User: The target's only tryptophan sits in a helix, on a site that mixes hydrophobic and charged side chains. How does a nanobody fare there? The target is a putative gram-negative pili assembly chaperone from an unclassified Cyanobium, possibly just one domain of it.

Target sequence: MNAPLFSTSESLLGSLCHEAQALRGRGIQLAQALERCCDRSLRDRLGAESRQVLSRRRELLEVAKAWQRQGRGHSLALELLVELSSRPIPVA

Starting nanobody: EVKLVESGGGLVQPGGSLRLSCAASGSISKFLIIGWYRQTPGKQRDLVADIVLRENLNYGDSVKGRFTISRDNTKNTVYLQMNSLKPEDTAVYYCYGLLPGGLEYWGQGTQVTVSS

Here is the predicted structure of the unmutated complex.
């Protein structure tokens, strides 16, 4: 099949991949902090941020999957965005 | 159910300007993608411009510098300002939106014709 008639900007796709990587890293940090935390107030704040991280990761994944459905082919950057946004955050 | 309604299409001379509007029946801040595609007979729909994840503006190569996408969250409306129009911009312009859960919506389309 011919390549799609349109493409997402390389700079936008790269920016989203950077965000996805940062979100995964932050999610790991939050999981580790929650494991060690005794203080209820801090735990509530860390938990809220963890939920925000998960929510944003879902948004990135949905955008990436929509772009895949639109017939963009299998660009490496798009596949990376899907992987970074869907890879489970380890829980200890 | 979300509904997208386009308006503002018409006939314009080369070099002219036109502004399209897409009114949404719900909050546009919830869309993960909202924007504009266009289609000429016998071809696939092409990206014109969209707003991705509420803050990222994305333009097709052939319209960069000539078209501007914007929005008004209080009116739940997305706009496409089209300047320096060319005959190759002639197409049906569709409003498109993506909501969480993979829900995609298309408007009915508005015809833009650029001809002398």
């Amino acid at each position: 099949m011919n390549a799609p008639l349109f493409s997402t900007s390389e700079s936008l796709l790269g920016s989203l991949c950077h965000e996805a990587q940062a979100l995964r890293g932050r999610g790991i940090q939050l999981a580790q902090a929650l494991e060690r935390c005794c203080d209820r107030s801090l735990r509530d704040r860390l938990g809220a941020e963890s939920r925000q991280v998960l929510s944003r990761r879902r948004e990135l994944l949905e955008v990436a999957k929509a772009w895949q459905r639109q017939g963009r082919g299998h660009s490496l950057a798009l596949e990376l965005l899907v992987e970074l946004s869907s890879r489970p955050i380890p829980v200890a | 159910e979300v509904k997208l309604v386009e308006s503002g299409g018409g006939l314009v001379q080369p070099g002219g300007s036109l502004r399209l509007s897409c009114a949404a029946s719900g909050s546009i801040s919830k869309f993960l993608i909202i924007g504009w595609y266009r289609q000429t007979p016998g071809k696939q729909r092409d990206l014109v411009a969209d707003i991705v994840l509420r803050e990222n503006l994305n333009y097709g190569d052939s319209v960069k510098g000539r078209f501007t996408i914007s929005r008004d969250n209080t009116k739940n409306t997305v706009y496409l300002q089209m300047n320096s129009l060319k005959p190759e911009d002639t197409a049906v312009y569709y409003c498109y939106g993506l909501l969480p859960g993979g829900l995609e919506y298309w408007g009915q389309g508005t015809q833009v014709t650029v001809s002398s």

Advisor: Every structure here is modelled, and every statement about binding is a prediction drawn from that model, with nothing measured. Numbering runs sequentially along each chain, without an antibody scheme. The tryptophan, W67, shares the target's helical surface with L12, L16, V63 and several charged residues, while F6 and R72 lie in loops.

User: What happens with N56Y and N58Y in CDR2, plus G101S in CDR3?

Advisor: This mutant is predicted to bind more tightly and becomes the current lead. N56 reached only target L12, whereas Y56 also covers P4, F6 and L16 and hydrogen-bonds to E19. Y58 turns a glancing contact into packing against target F6, S7 and T8. S101 loses the glycine's backbone hydrogen bond to target E62, so the aromatic rings are the likelier source of the gain.

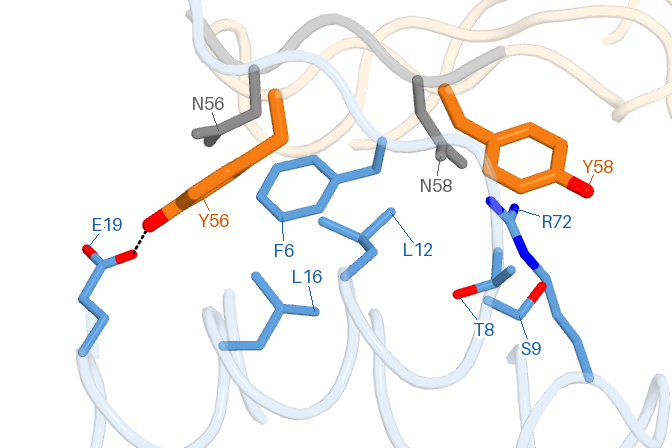
N56Y and N58Y near target F6, L12, L16 and E19, with old side chains gray, new ones orange and target residues blue. The close-ups each come from a single predicted structure, whose polar contacts are dashed; a bond that most other predictions lack is treated as absent in the text.

User: And L32N in CDR1 with Y58D?

Advisor: Predicted binding is weaker. L32 lay against target E59, E62 and V63, and asparagine keeps only V63. D58 hydrogen-bonds to target S9 and touches L12 but gives up F6. Both small polar replacements probably bury less surface.

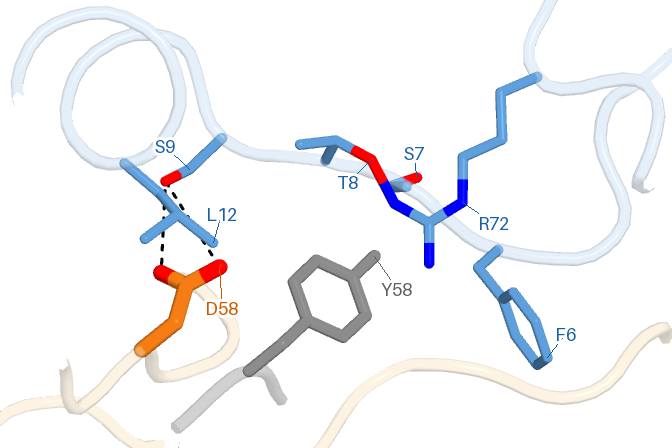
Y58D beside target F6, S7, T8, S9 and L12.

User: What about I33N in CDR1 and Y59F in CDR2?

Advisor: The predicted effect is negative. I33 rests on target V63 and W67, a hydrophobic pair that asparagine only grazes. F59 still meets target L5, but the main-chain hydrogen bond to F6 disappears. Either loss could matter.

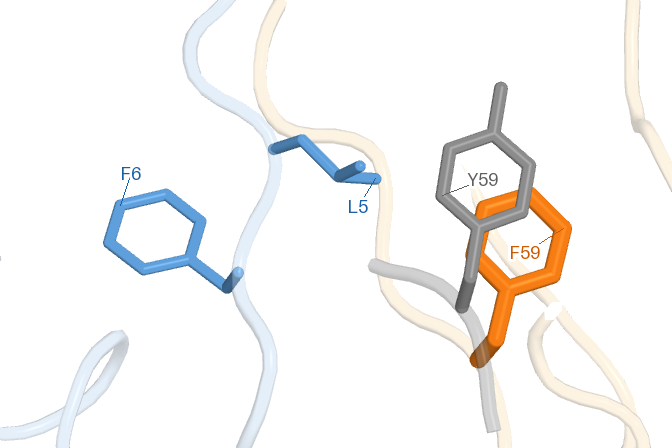
Y59F next to target L5 and F6.

User: How do E55T and L57G, both in CDR2, turn out?

Advisor: They reduce predicted binding. Threonine removes a like-charge pairing with target E19, but also a salt bridge to target R56. The main-chain hydrogen bonds from L57 to target P4 and F6 vanish, perhaps because glycine makes the loop too flexible.

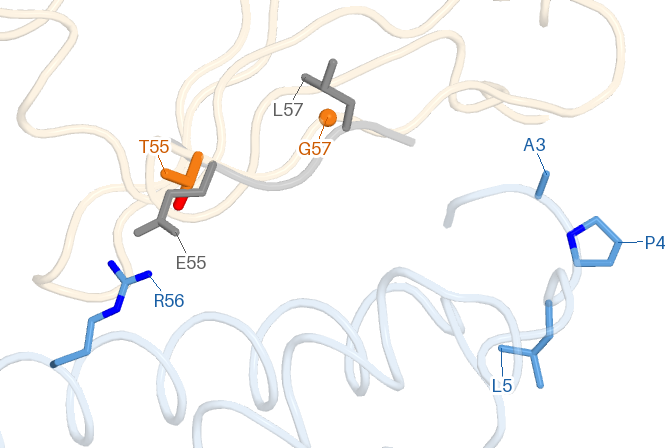
L57G and E55T with target A3, P4, L5 and R56.

User: Does L32M with P100E, in CDR3, make a difference?

Advisor: Predicted binding is essentially unchanged, so the current lead stays. Methionine, another hydrophobic side chain, preserves the contacts with target E59, E62 and V63. P100 only brushed target E62, and the new glutamate sits near the like charge of E59 with no evident net cost.

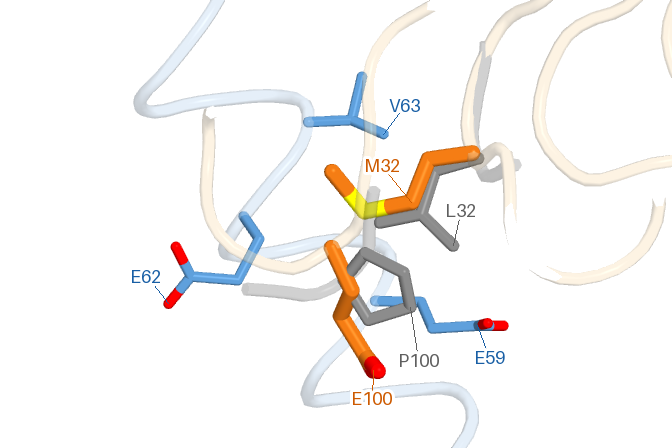
L32M and P100E facing target E59, E62 and V63.

User: What of L53I and Y58F in CDR2?

Advisor: The mutant is predicted to bind more weakly. Isoleucine keeps the leucine's contacts with target R56, E59 and L60 but misses V63, possibly because it branches closer to the backbone. F58 retains the tyrosine's partners and adds target L12, so the contacts only partly explain the decline.

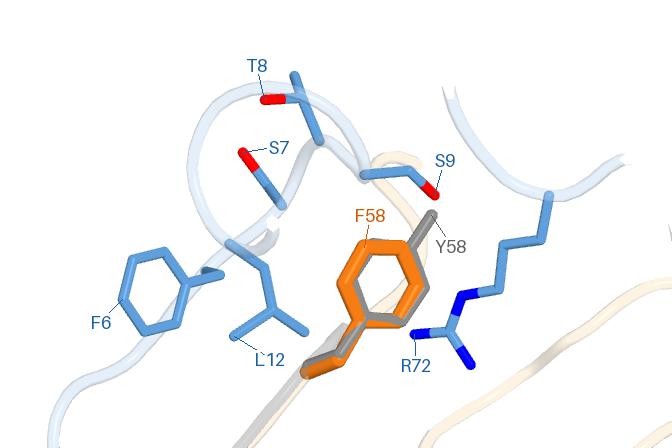
Y58F among target F6, S7, T8 and L12.

User: Suppose the substitutions are Y56D and S101V?

Advisor: Predicted binding is much weaker. Aspartate keeps only target L12, losing the ring's packing and its hydrogen bond to E19, and the nanobody shifts on the target. Valine, like serine, hardly meets target E62. A short, charged residue at binder position 56 seems poorly suited to a hydrophobic patch bordered by a glutamate.

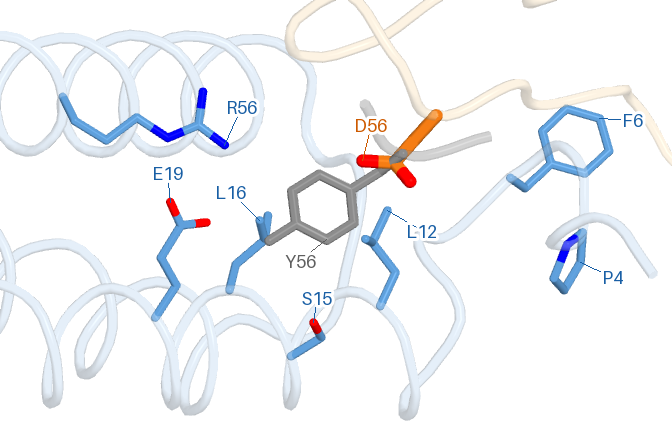
Y56D near target F6, L12, L16 and E19.

User: And V52F with Y59T, both in CDR2?

Advisor: The predicted effect is negative. F52 touches target L12 and W67 just as valine did, while T59 lets go of L5 and F6. Binder Y56 also loses target L16 and E19, suggesting that the extra bulk or the lost anchor disturbs the loop.

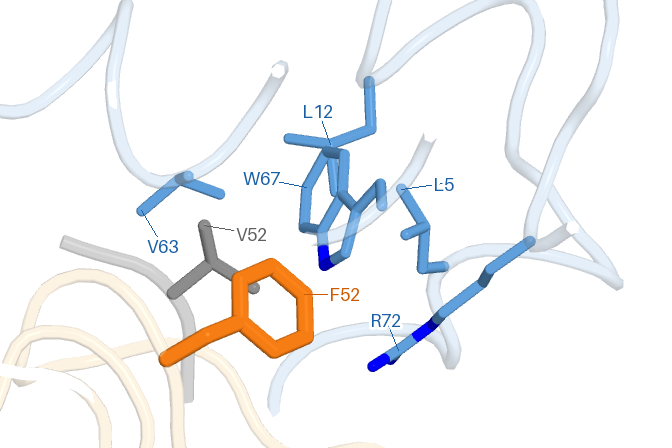
V52F with target L12, V63 and W67.

User: What do E55R and P100S do?

Advisor: Predicted binding is improved, and this mutant becomes the current lead. E55 paired with target R56 but sat near the like charge of E19. Arginine forms a salt bridge with E19 instead. Position 100 skims target E62 before and after, so the charge reversal is the more plausible cause.

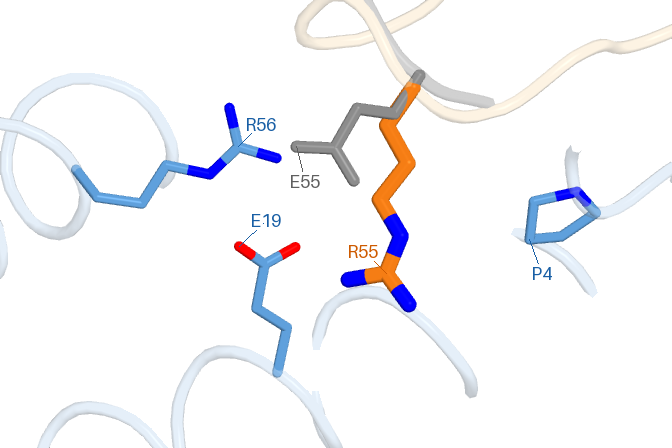
E55R with target P4, E19 and R56.

User: How about L53Y and R54K in CDR2?

Advisor: Together they are predicted to bind far more weakly. Tyrosine reaches target L16 and E19 but leaves V63, and binder I33 loses target W67. Lysine preserves the arginine's salt bridge to target E59. The ring may be too large for the leucine's niche, pushing nearby hydrophobic contacts apart.

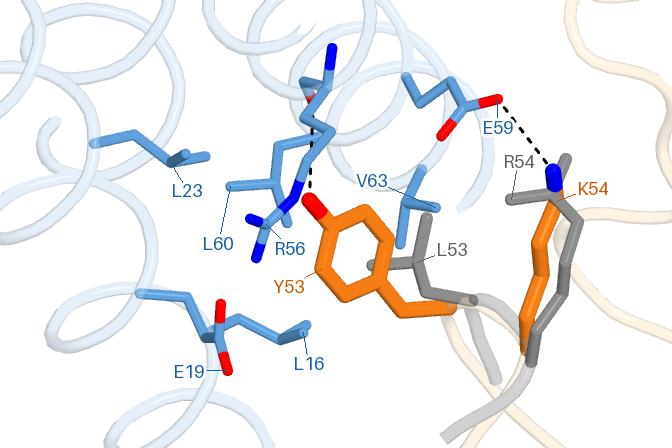
L53Y and R54K among target L16, E19, R56, E59, L60 and V63.

User: What comes of V52I with G102I in CDR3?

Advisor: Predicted binding is stronger, making this the current lead. In the previous lead V52 touched only target W67, and the slightly larger isoleucine spans both W67 and L12. I102 merely brushes target R69, as glycine did, but neighbouring S101 gains hydrogen bonds to target E62. Better filling and a resettled CDR3 may both contribute.

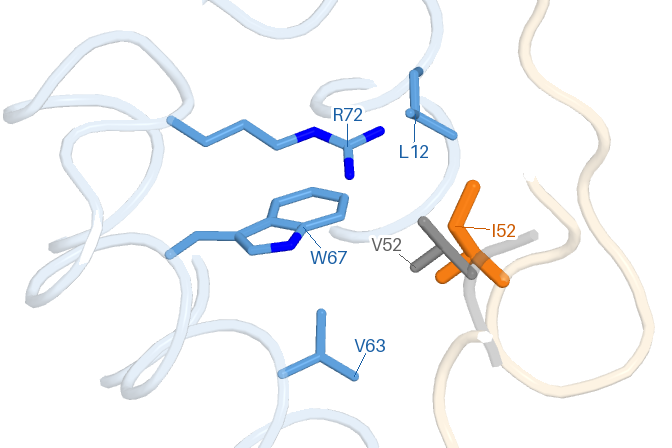
V52I beside target L12, V63 and W67.

User: What if L53R, Y58M and S101A come together?

Advisor: Predicted binding is greatly reduced, and the model finds no reliable placement for the nanobody. L53 had nestled against target L60 and V63, Y58 against F6 and L12, and S101 had hydrogen-bonded to E62. A charge in the leucine's hydrophobic niche is a plausible problem, but the new contacts are unknown.

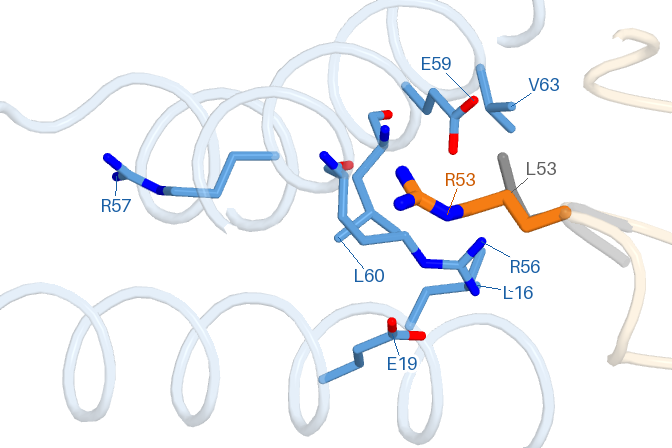
L53R, with the mutant laid onto the earlier design's pose, near target R56, E59, L60 and V63.

User: And L32Q with D50S and R55H in CDR2?

Advisor: The predicted effect is strongly negative, and the nanobody sits differently. Glutamine keeps only target E59 of the leucine's partners. S50 loses the salt bridge to target R72, and H55 loses the one to E19, lying against R56 instead. Those charge pairs may help orient the binder.

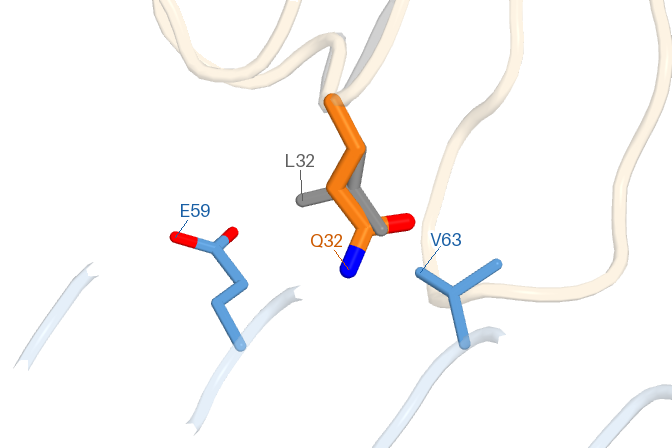
L32Q near target E59 and V63, with the old binder laid onto the new pose.

User: How does R54L with Y56E fare?

Advisor: It is predicted to bind much more weakly. L54 has no lasting target contact, so the salt bridge to E59 is gone. E56 retains target L12 but loses S15, L16 and the hydrogen bond to E19, whose charge probably repels it.

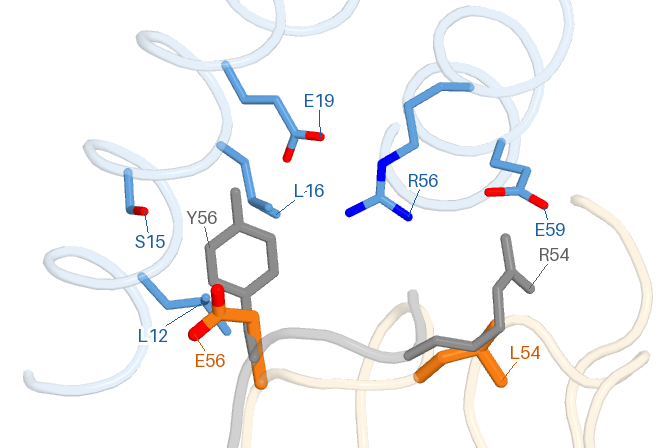
Y56E and R54L with target L12, S15, L16, E19 and E59.

User: What about L53W and Y58K?

Advisor: Predicted binding is far weaker, with no trustworthy arrangement of the complex. Tryptophan may overfill the leucine's place by target L60 and V63, and lysine replaces a ring against target F6 and L12 with a charged chain. Both explanations are tentative.

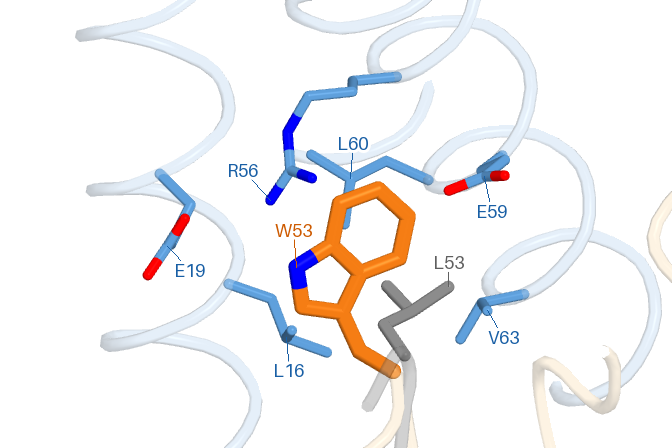
L53W near target R56, E59, L60 and V63.

User: And I33K, I52T and Y58W?

Advisor: Predicted binding is sharply reduced, and the model cannot settle on a binding position. Both isoleucines had touched target W67, so a charge and a hydroxyl there would likely weaken the hydrophobic cluster. The larger ring at 58 might also fit poorly by target F6 and L12.

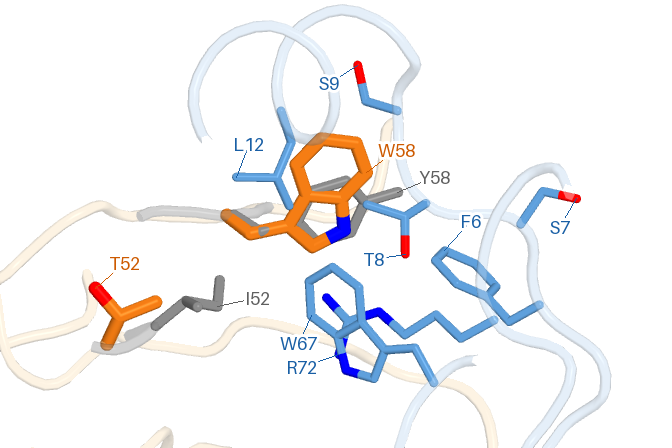
Y58W and I52T, with the mutant laid onto the earlier design's pose, near target F6, L12 and W67.

User: What happens with Y56N and S101A?

Advisor: The predicted effect is strongly negative. Restoring asparagine leaves only target L12, without S15, L16 or E19. Alanine loses the serine's side-chain hydrogen bond to target E62 but keeps its backbone bonds to E62 and R69. The larger loss of contact is at 56.

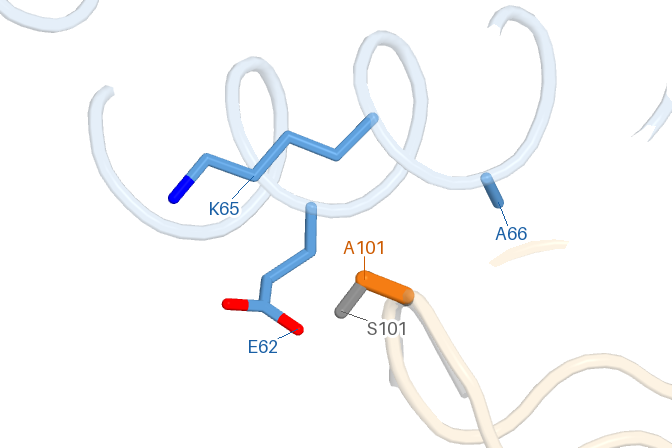
S101A beside target E62, K65 and A66.

User: How about I52V, S101A and I102R?

Advisor: Predicted binding is about the same, and the current lead stands. Valine keeps target W67 but loses L12, alanine retains the backbone hydrogen bonds, and arginine, like isoleucine, only grazes target R69. Unless the effects cancel, the serine hydroxyl is dispensable, which points to Y56N as the main problem in the previous mutant.

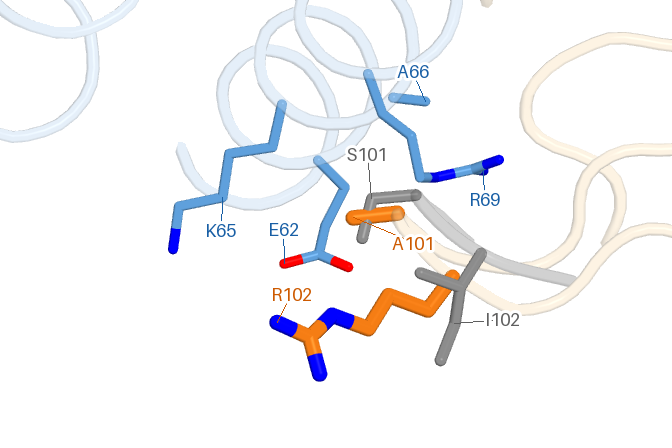
S101A and I102R with target E62, K65, A66 and R69.

User: And D50E with Y56E?

Advisor: This mutant is predicted to bind more weakly. E50 maintains the salt bridge to target R72. E56 touches target L12 and hydrogen-bonds to S15 but loses L16 and E19, making it the likelier cause. The decline is smaller than when Y56E accompanied R54L, hinting that binder R54 matters too.

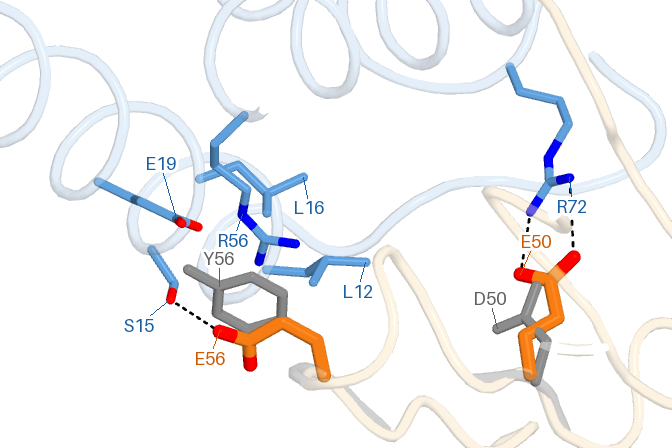
Y56E and D50E with target L12, S15, L16, E19 and R72.

User: Which design is best overall?

Advisor: It is the lead carrying V52I, E55R, N56Y, N58Y, P100S, G101S and G102I. Its modelled interface is confident, and it is predicted to bind far more tightly than the starting nanobody.

Final sequence: EVKLVESGGGLVQPGGSLRLSCAASGSISKFLIIGWYRQTPGKQRDLVADIILRRYLYYGDSVKGRFTISRDNTKNTVYLQMNSLKPEDTAVYYCYGLLSSILEYWGQGTQVTVSS

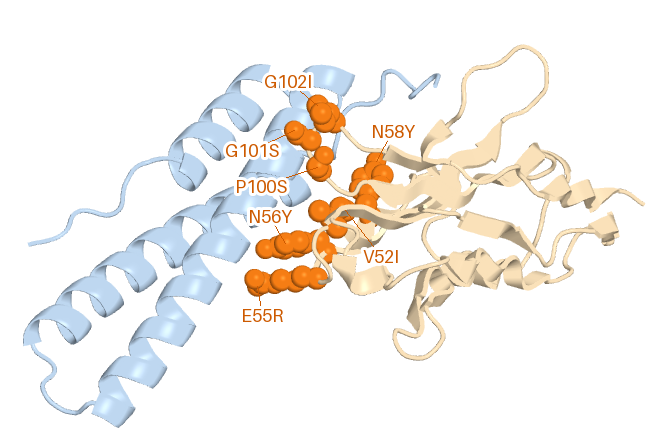
The whole final complex, with the target pale blue, the binder pale orange and side chains that differ from the start as orange spheres.

User: So what does this target want from a binder?

Advisor: The predictions favor a hydrophobic centre supplied mostly by CDR2. That means tyrosine at binder position 56, covering target L12 and L16 while hydrogen-bonding to E19, tyrosine at 58 against F6, and leucine at 53 against L60 and V63. Aliphatic side chains at 32, 33 and 52 cover target V63 and W67.

Around that centre, they favor complementary charges: binder D50 with target R72, R54 with E59, R55 with E19 and E104 with R69. Positions 100 to 102 appear more tolerant, with 101 binding largely through its backbone.

They disfavor small polar or acidic residues at 56, bulky or charged ones at 53, polar replacements in the hydrophobic cluster, and glycine at 57. Since every mutant combines substitutions, each single-position preference remains an inference.